Target, a DUF4180 domain-containing protein from Pseudonocardiaceae: MHTITESHGHRVLTVADDVALGGEDEAVDLIGLAFGEQADVVAVPAELVDERFYELRTRVAGDVVRKFAAYQIRLVVLGDLTGRLAASDSLRAFVYEANRGRDIWFLADRTELDERLRTARETLGRSR

Starting antibody Fv, numbered sequentially along each chain: VH: EVQLVQSGAEVKKPGSSVKVSCKASGGTSSRYFISWVRQAPGQGLEWMGAIFMIYGTTNYAQKFQGRVTITADESTSTAYMELSSLRSEDTAVYYCARQNLDKPGLHYWGQGTLVTVSS VL: NFMLTQPHSVSESPGKTVTISCTRSSGSSVFYLMQWYQQRPGSAPTTVIYEDKKRPSGVPDRFSGSIDSSSNSASLTISGLKTEDEADYYCQSSDTEHNDVIFGGGTKLTVL

Modelled complex:
């Protein structure tokens, strides 16, 4: 199940349950769904992301994000990562660099996502 | 095996429009993109836009927004690209290319369609 | 949009190894995803590398791809050069920020 919302000119597909983001196959499914909904942002609750995604040595995160980026879809992980970031220096560095880019964002909640999309839209000027 | 066959060469006057077709055969799914890429004589490749065949959703390069329209007839597995307000610099070979969702990149290409814009 | 810059031409002898670079002009991306295409004169392009390093079925393993994040660049390496490798080569990546697909300017490979 998913929901579609608008935010500053972006269509956001938010994953609600049962479809975990576990790997490239699940990414392909979400990408196809995003195109069916004309969404350019896919937001996944942090608890629906497979643990292997957060274990960077598995390369799952990199492989998944690269697939989304190939189709010009921004991936967003929504939720509290405080414990995970405290426990992993590599994840903390990865999240820091990712949030400085445009392909994946790790954000606390929808309010932060809306603000980031507002700022990104202004930077791009004319968009979709 | 997947094959893409495009419509034939066209000669057009400035200010007119051209519509090129791309028929996909082989394979059993409509869950793929058809991209349009052009190449002016002696120049490189330039992406124009794409359509996701099963839903008909499109993305356009910013440079071509407002001049290009990409459509599809999913029942015949045919995509179309229409470029309006033609200028001499639109003279190019226009390719269609297919990308499956599981494999980023343009893995199947049509033979190309030469569009010549001259007065 | 960022640009992808390739050398205009490269040349090398049969049996040797050549490397074609592709440098991204600006922007920061944690995830670099690069495709490489070969185009022989008069023909449509064909994919030789996708997703940075993967080869489509039928592409010989003497074609390889690599990424250097520190220099914001990618490379296509062709070992054991054959005369049939003489072609134009294009790199390609996506610009998520501008909803665009960017090709490099192309590199003409001459096998002498």
């Amino acid at each position: 199940m998913h929901t579609i919302t608008e935010s500053h000119g972006h269509r956001v597909l938010t994953v609600a349950d049962d479809v975990a983001l576990g790997g490239e196959d699940e990414a392909v499914d979400l990408i196809g769904l995003a195109f069916g909904e004309q969404a350019d942002v896919v937001a996944v609750p942090a608890e629906l992301v497979d643990e292997r995604f957060y274990e960077l040595r598995t390369r799952v995160a990199g492989d998944v994000v690269r697939k989304f980026a190939a189709y010009q879809i921004r991936l967003v992980v929504l939720g509290d990562l405080t414990g995970r970031l405290a426990a992993s220096d590599s994840l903390r560095a990865f999240v820091y660099e990712a949030n400085r880019g445009r392909d994946i964002w790790f954000l606390a909640d929808r309010t932060e996502l809306d603000e980031r999309l507002r700022t990104a839209r202004e930077t791009l000027g004319r968009s979709r | 095996e997947v094959q893409l066959v495009q419509s034939g060469a066209e000669v057009k006057k400035p200010g007119s429009s051209v519509k090129v077709s791309c028929k996909a055969s082989g394979g059993t799914s409509s869950r793929y993109f058809i991209s349009w890429v052009r190449q002016a004589p002696g120049q490189g490749l330039e992406w124009m836009g794409a359509i996701f065949m099963i839903y008909g959703t499109t993305n356009y390069a910013q440079k071509f927004q407002g001049r290009v329209t990409i459509t599809a007839d999913e029942s015949t597995s045919t995509a179309y690209m229409e470029l309006s307000s033609l200028r001499s610099e639109d003279t190019a070979v226009y390719y269609c290319a297919r990308q499956n969702l599981d494999k980023p990149g343009l893995h199947y290409w049509g033979q190309g369609t030469l569009v010549t814009v001259s007065s | 949009n960022f640009m992808l810059t390739q050398p205009h031409s490269v040349s090398e002898s049969p049996g040797k190894t050549v490397t074609i670079s592709c440098t991204r002009s600006s922007g920061s991306s944690v995830f670099y995803l690069m495709q490489w295409y070969q185009q022989r004169p008069g023909s449509a392009p064909t994919t030789v590398i996708y997703e940075d390093k993967k080869r489509p079925s039928g592409v010989p393993d003497r074609f390889s791809g690599s990424i250097d994040s520190s220099s914001n660049s990618a490379s296509l390496t062709i070992s054991g050069l054959k005369t049939e490798d003489e072609a134009d080569y294009y790199c390609q990546s996506s610009d998520t920020e501008h909803n665009d697909v960017i090709f490099g300017g192309g590199t003409k490979l001459t096998v002498l």

All structures and binding outcomes here are computed predictions, not measurements.

## Round 1

Where heavy-chain F52L and G105A and light-chain L33Y are made, predicted affinity drops sharply. Originally, heavy-chain F52 rests against target F35, light-chain L33 lies against target R66, and heavy-chain G105 has no consistent contact. The variant cannot be placed reliably on the target, leaving the cause unclear. The starting design remains the current lead.

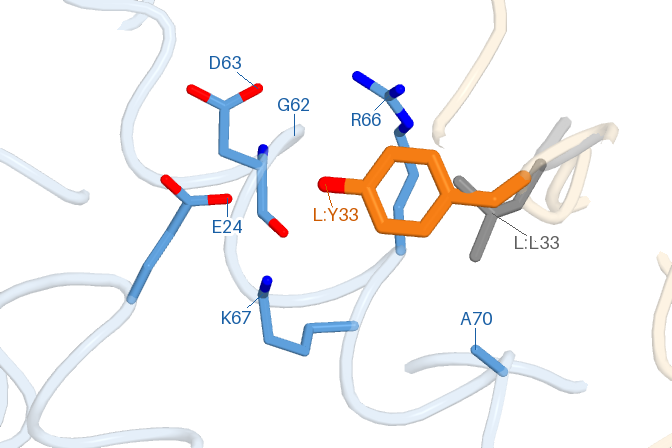
Light-chain L33Y overlaid on the earlier pose, with the old side chain gray, the new one orange, and target residues including R66 and K67 blue. Dashes in these pictures mark polar contacts in a single prediction; the text goes by what most predictions agree on, which may be fewer bonds.

## Round 2

Should heavy-chain P104V and G105A and light-chain L33Y be adopted, the target is predicted to be held more tightly. Light-chain Y33 still meets target R66, and adds packing against target K67 and a hydrogen bond to target E24. Tyrosine plausibly suits this patch, offering a ring to the long basic side chains and a hydroxyl to the acid. Heavy-chain V104 keeps target A70 and Y71 but leaves K67, while heavy-chain A105 makes no consistent contact.

The pose shifts, and heavy-chain R31 gains a salt bridge to target D29, heavy-chain Q99 a hydrogen bond to target Y71, and light-chain V30 contact with target D103. Light-chain F31 leaves target V65 and F94. No mutation earns sole credit, and all three carry forward. Since two were shared with round 1, that loss may reflect heavy-chain F52L or the absence of P104V.

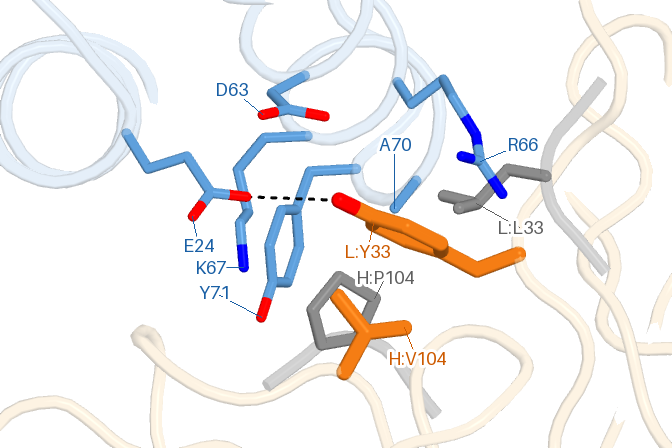
Light-chain L33Y and heavy-chain P104V with target E24, R66, K67, A70 and Y71.

## Round 3

If light-chain N99L is made, binding is expected to be far poorer. The asparagine lies against target Q72, whereas the leucine variant has no dependable pose. A branched hydrophobic group may be ill suited beside that polar amide. The current lead stands.

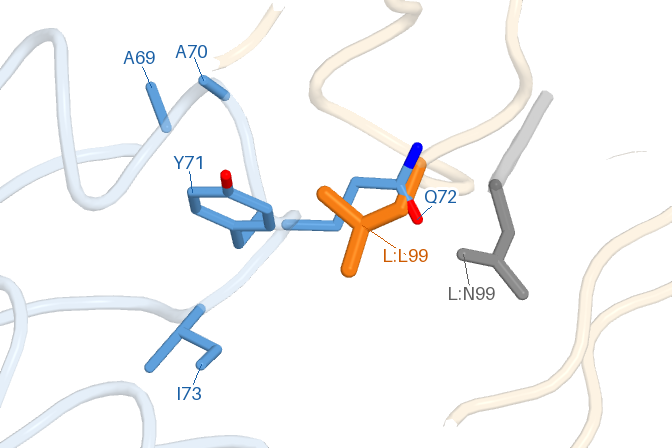
Light-chain N99L overlaid on the earlier pose near target Q72.

## Round 4

Heavy-chain R31Q and L101Y with light-chain N99Y are predicted to be strongly affinity-reducing. Neutral heavy-chain Q31 loses the salt bridge to target D29. Heavy-chain Y101 keeps its backbone hydrogen bond to target Y71, but its packing moves from target V28 and Y71 to G32 and F35. Light-chain Y99 still meets target Q72. Lost charge pairing and displaced packing may both contribute, and the set is discarded.

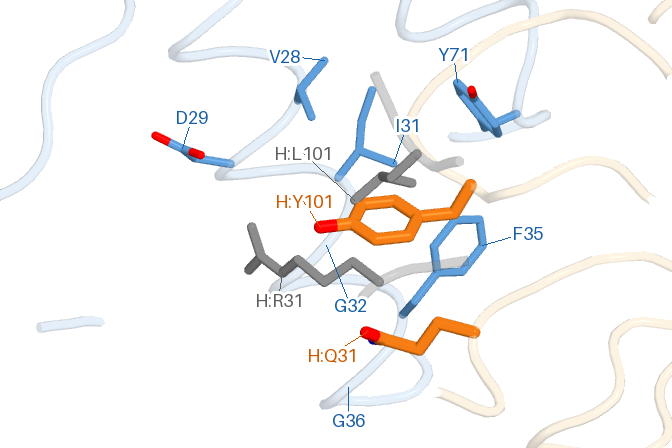
Heavy-chain L101Y and R31Q with target V28, D29, G32, F35 and Y71.

## Round 5

For light-chain T96Y, the predicted call is reduced binding. The tyrosine lies against target A69 and Q72 but lacks threonine's hydrogen bond to the A69 backbone, and light-chain V30 leaves target D103. Gains elsewhere, including a salt bridge from light-chain K54 to target E24, apparently do not compensate. Threonine stays.

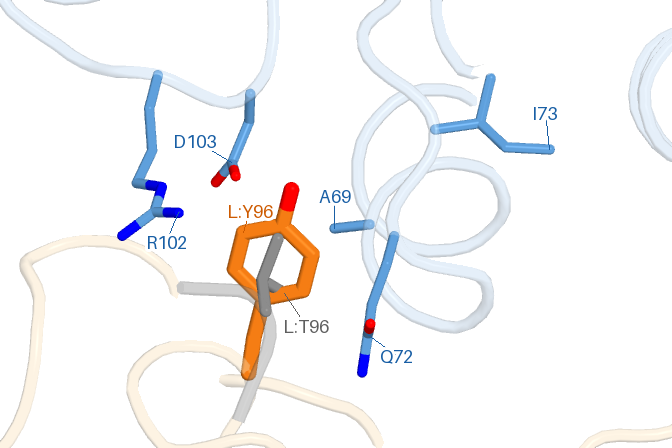
Light-chain T96Y with target A69, Q72 and D103.

## Round 6

Following heavy-chain K103E and V104P and light-chain T96S, modelled affinity decreases greatly relative to the current lead. Heavy-chain E103 gains a backbone hydrogen bond to target Y71, which the lysine only grazed, but heavy-chain P104 loses most of valine's packing against target A70 and Y71. Light-chain S96 hydrogen-bonds to target D103 instead of the A69 backbone. Looser hydrophobic packing is one plausible cause. None is retained.

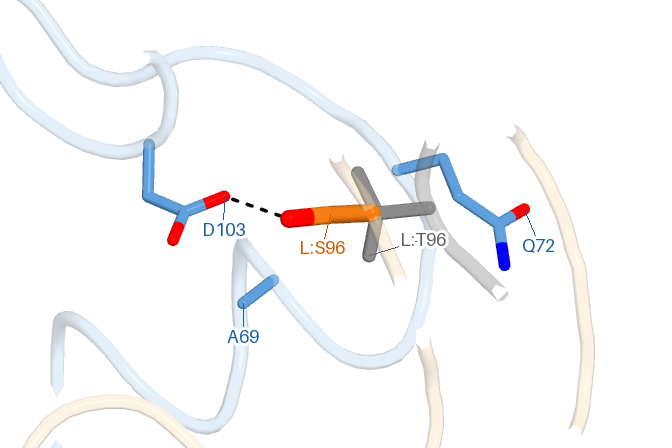
Light-chain T96S with target A69, Q72 and D103.

## Round 7

Where heavy-chain Q99Y and light-chain S29D and Y33W are made, computed affinity falls steeply. In the current lead, heavy-chain Q99 hydrogen-bonds to target Y71, light-chain Y33 hydrogen-bonds to target E24, and light-chain S29 skims target G101. Larger rings could disrupt both bonds, but the variant offers no reliable pose to confirm this and is dropped.

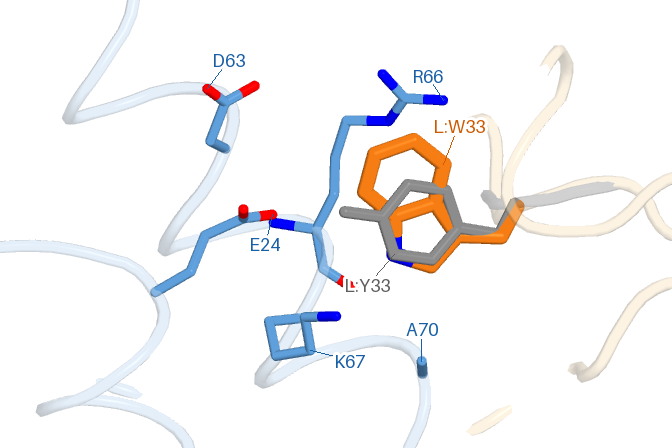
Light-chain Y33W overlaid on the earlier pose near target E24, R66 and K67.

## Round 8

Should light-chain S29G and E51Y be adopted, the target is expected to be held far more weakly. Light-chain S29 makes little contact, whereas light-chain E51 forms a salt bridge with target K67, despite the like charge of nearby target E24. Removing that bridge is a reasonable suspect, although the variant's placement is uncertain. Neither mutation is kept.

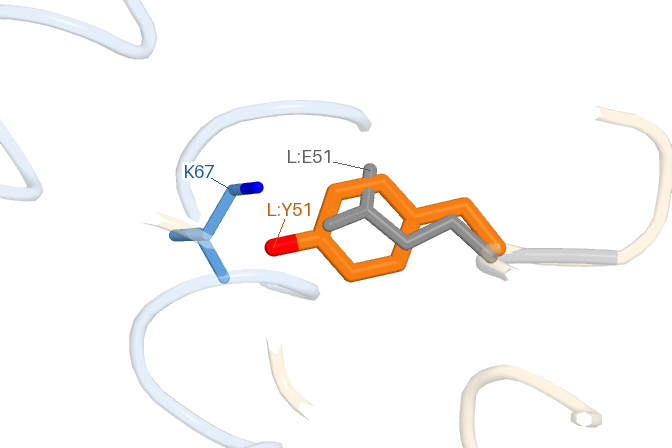
Light-chain E51Y overlaid on the earlier pose beside target K67.

## Round 9

If light-chain E51T and D52A are made, predicted binding is much poorer. These mutations remove the carboxylates paired with target K67 and R66, respectively, and no trustworthy pose emerges. Together with round 8, this suggests that the basic patch needs acidic partners. Both acids stay.

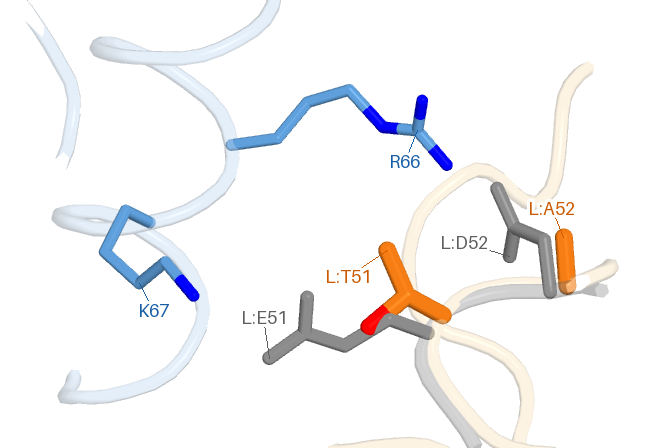
Light-chain E51T and D52A overlaid on the earlier pose beside target R66 and K67.

## Round 10

Heavy-chain Q99N is predicted to be affinity-enhancing. Asparagine preserves the hydrogen bond to target Y71 with one fewer methylene, so it may fit better or sacrifice less flexibility on binding. Elsewhere, light-chain V30 gains contact with target V65, and light-chain F31 loses a backbone hydrogen bond to target R66. This variant becomes the current lead.

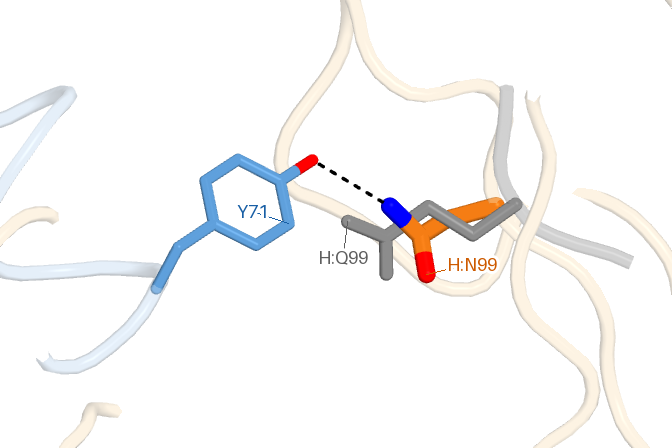
Heavy-chain Q99N with target Y71.

## Round 11

For heavy-chain H107Q with light-chain N99G, the predicted call is enhanced binding. Heavy-chain position 107 has no consistent target contact before or after, and light-chain G99 merely brushes target Q72, against which the asparagine packed. Light-chain T96 also leaves target Q72, and heavy-chain T57 leaves target F35. The contacts do not explain the gain. Both mutations carry forward.

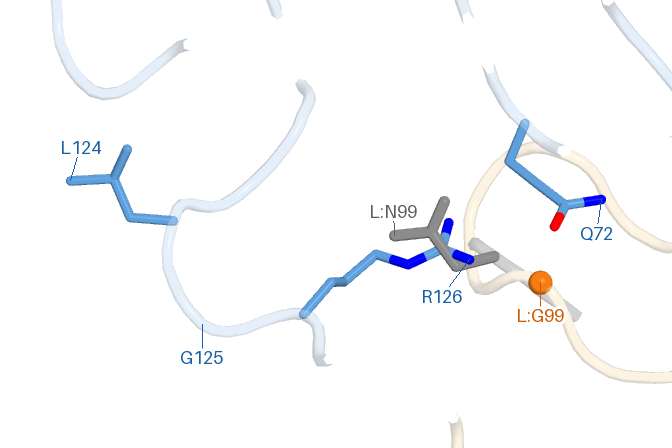
Light-chain N99G with target Q72 and L124.

## Round 12

Following light-chain F31N, modelled affinity decreases markedly against the current lead. Both residues only graze target R66, but the pose shifts, separating heavy-chain D102 from target V28 and light-chain V30 from target D103. The phenylalanine may support the shape of its loop, and it is retained.

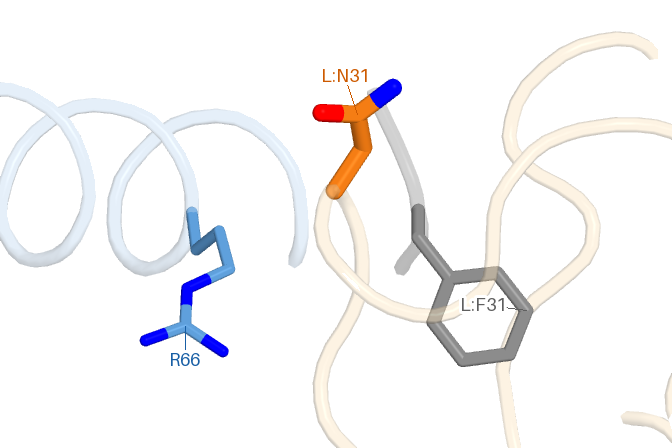
Light-chain F31N with target R66.

## Round 13

Where heavy-chain R31K and N100D are made, predicted affinity declines. Although still positive, heavy-chain K31 loses the salt bridge to target D29 and only skims G32, suggesting that arginine's reach or geometry matters. Heavy-chain position 100 remains marginal to target Y71, but its new charge could also contribute. Light-chain V30 again leaves target D103. The current lead is unchanged.

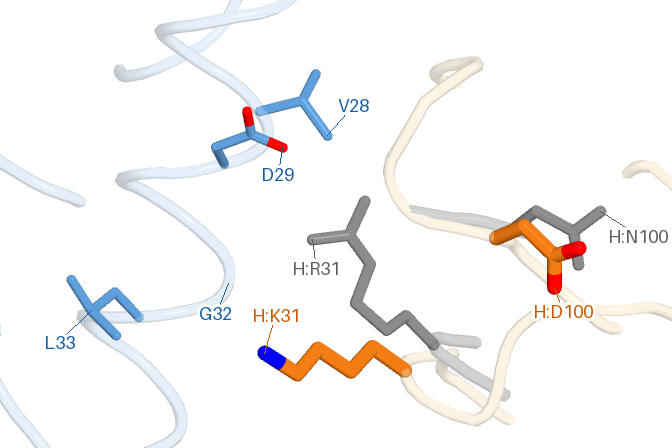
Heavy-chain R31K and N100D with target D29 and G32.

## Round 14

Should heavy-chain N99Q and V104P and light-chain V30I be adopted, the target is predicted to be held much more weakly. Heavy-chain Q99 keeps the hydrogen bond to target Y71 but reverses round 10. Heavy-chain P104 again loosens packing against target A70 and Y71, and light-chain I30 loses valine's contacts with target R66 and D103. All three may contribute, and none is kept.

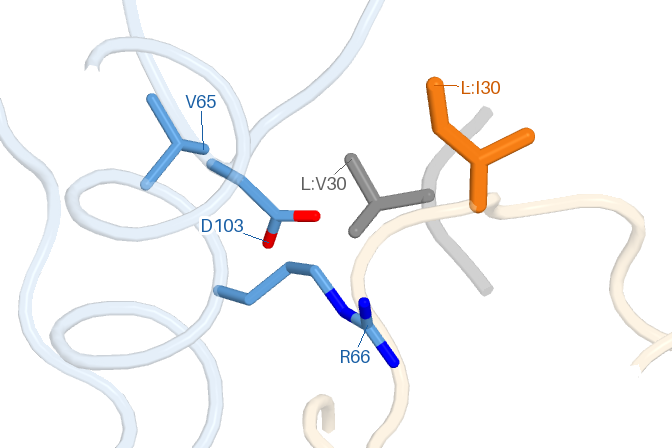
Light-chain V30I with target V65, R66 and D103.

## Round 15

If heavy-chain M53P is made, binding is expected to be far poorer. Neither residue consistently touches the target, yet heavy-chain L101 and D102 both lose contact with target V28. Proline's constrained backbone, or the loss of methionine's bulk, may disturb neighboring loops. Methionine stays.

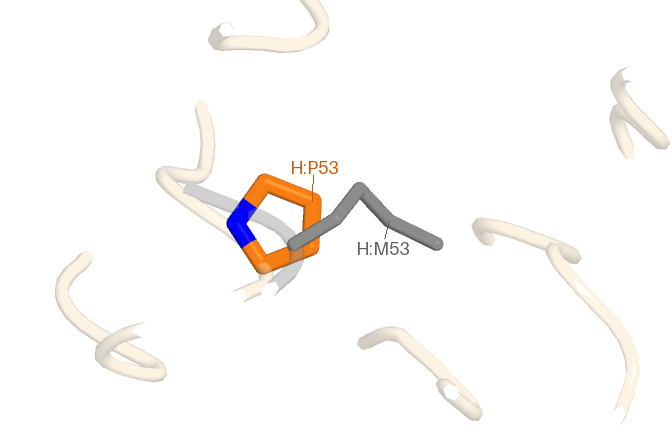
Close-up of heavy-chain M53P.

## Round 16

Heavy-chain N59H with light-chain D52Y and G99S is predicted to be strongly affinity-reducing. In the current lead, heavy-chain N59 and light-chain G99 lightly touch target S127 and Q72, respectively, while light-chain D52 forms a salt bridge with target R66. Losing that acid echoes round 9, but without a dependable pose the cause remains tentative. The set is discarded.

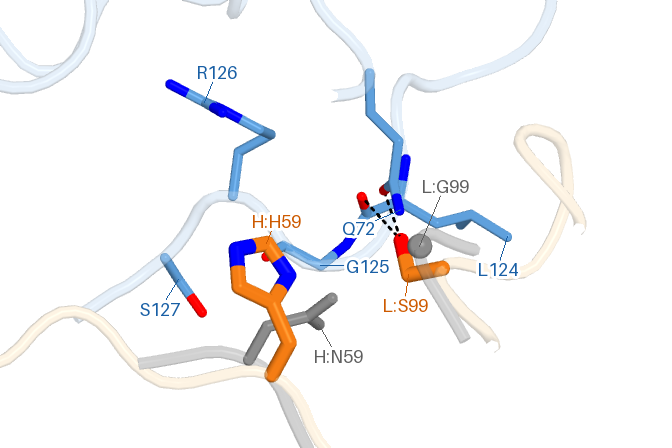
Heavy-chain N59H and light-chain G99S overlaid on the earlier pose near target Q72 and S127.

## Final design

The best design comes from round 11 and carries heavy-chain Q99N, P104V, G105A and H107Q with light-chain L33Y and N99G. Its interface is modelled with confidence, and its predicted binding is far better than that of the starting design.

Final sequence: VH: EVQLVQSGAEVKKPGSSVKVSCKASGGTSSRYFISWVRQAPGQGLEWMGAIFMIYGTTNYAQKFQGRVTITADESTSTAYMELSSLRSEDTAVYYCARNNLDKVALQYWGQGTLVTVSS VL: NFMLTQPHSVSESPGKTVTISCTRSSGSSVFYYMQWYQQRPGSAPTTVIYEDKKRPSGVPDRFSGSIDSSSNSASLTISGLKTEDEADYYCQSSDTEHGDVIFGGGTKLTVL

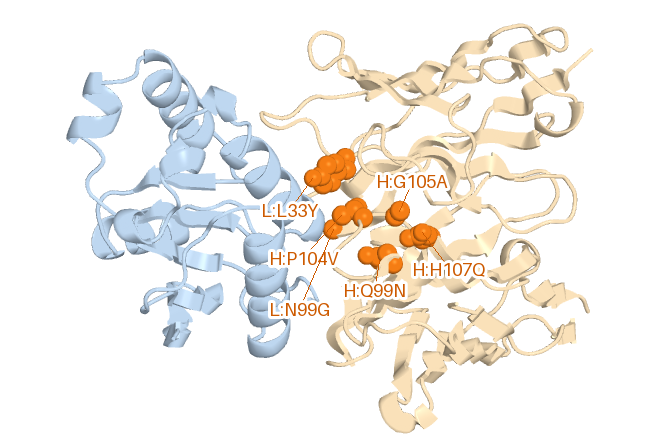
The final complex, with the target pale blue, the binder pale orange and the mutated side chains as orange spheres.

The predictions favor hydrophobic cover for target F35 from heavy-chain F33, F52 and Y55, and for target V28, A70 and Y71 from heavy-chain L101 and V104. A short amide at heavy-chain 99 supplies a hydrogen bond to target Y71.

They also favor complementary charges: light-chain E51, D52 and E97 opposite target K67, R66 and R102, and heavy-chain R31 opposite target D29. Light-chain Y33 links target E24 with the basic patch, and light-chain V30 meets target D103, a contact lost in several weaker-ranked variants.

The predictions disfavor tyrosine at light-chain 96, leucine at light-chain 99, asparagine at light-chain 31 and proline at heavy-chain 53, the last two despite little direct contact. Removing the light-chain acids at 51 and 52, replacing heavy-chain R31 or restoring heavy-chain P104 also appears best avoided, although that evidence comes only from combined mutations.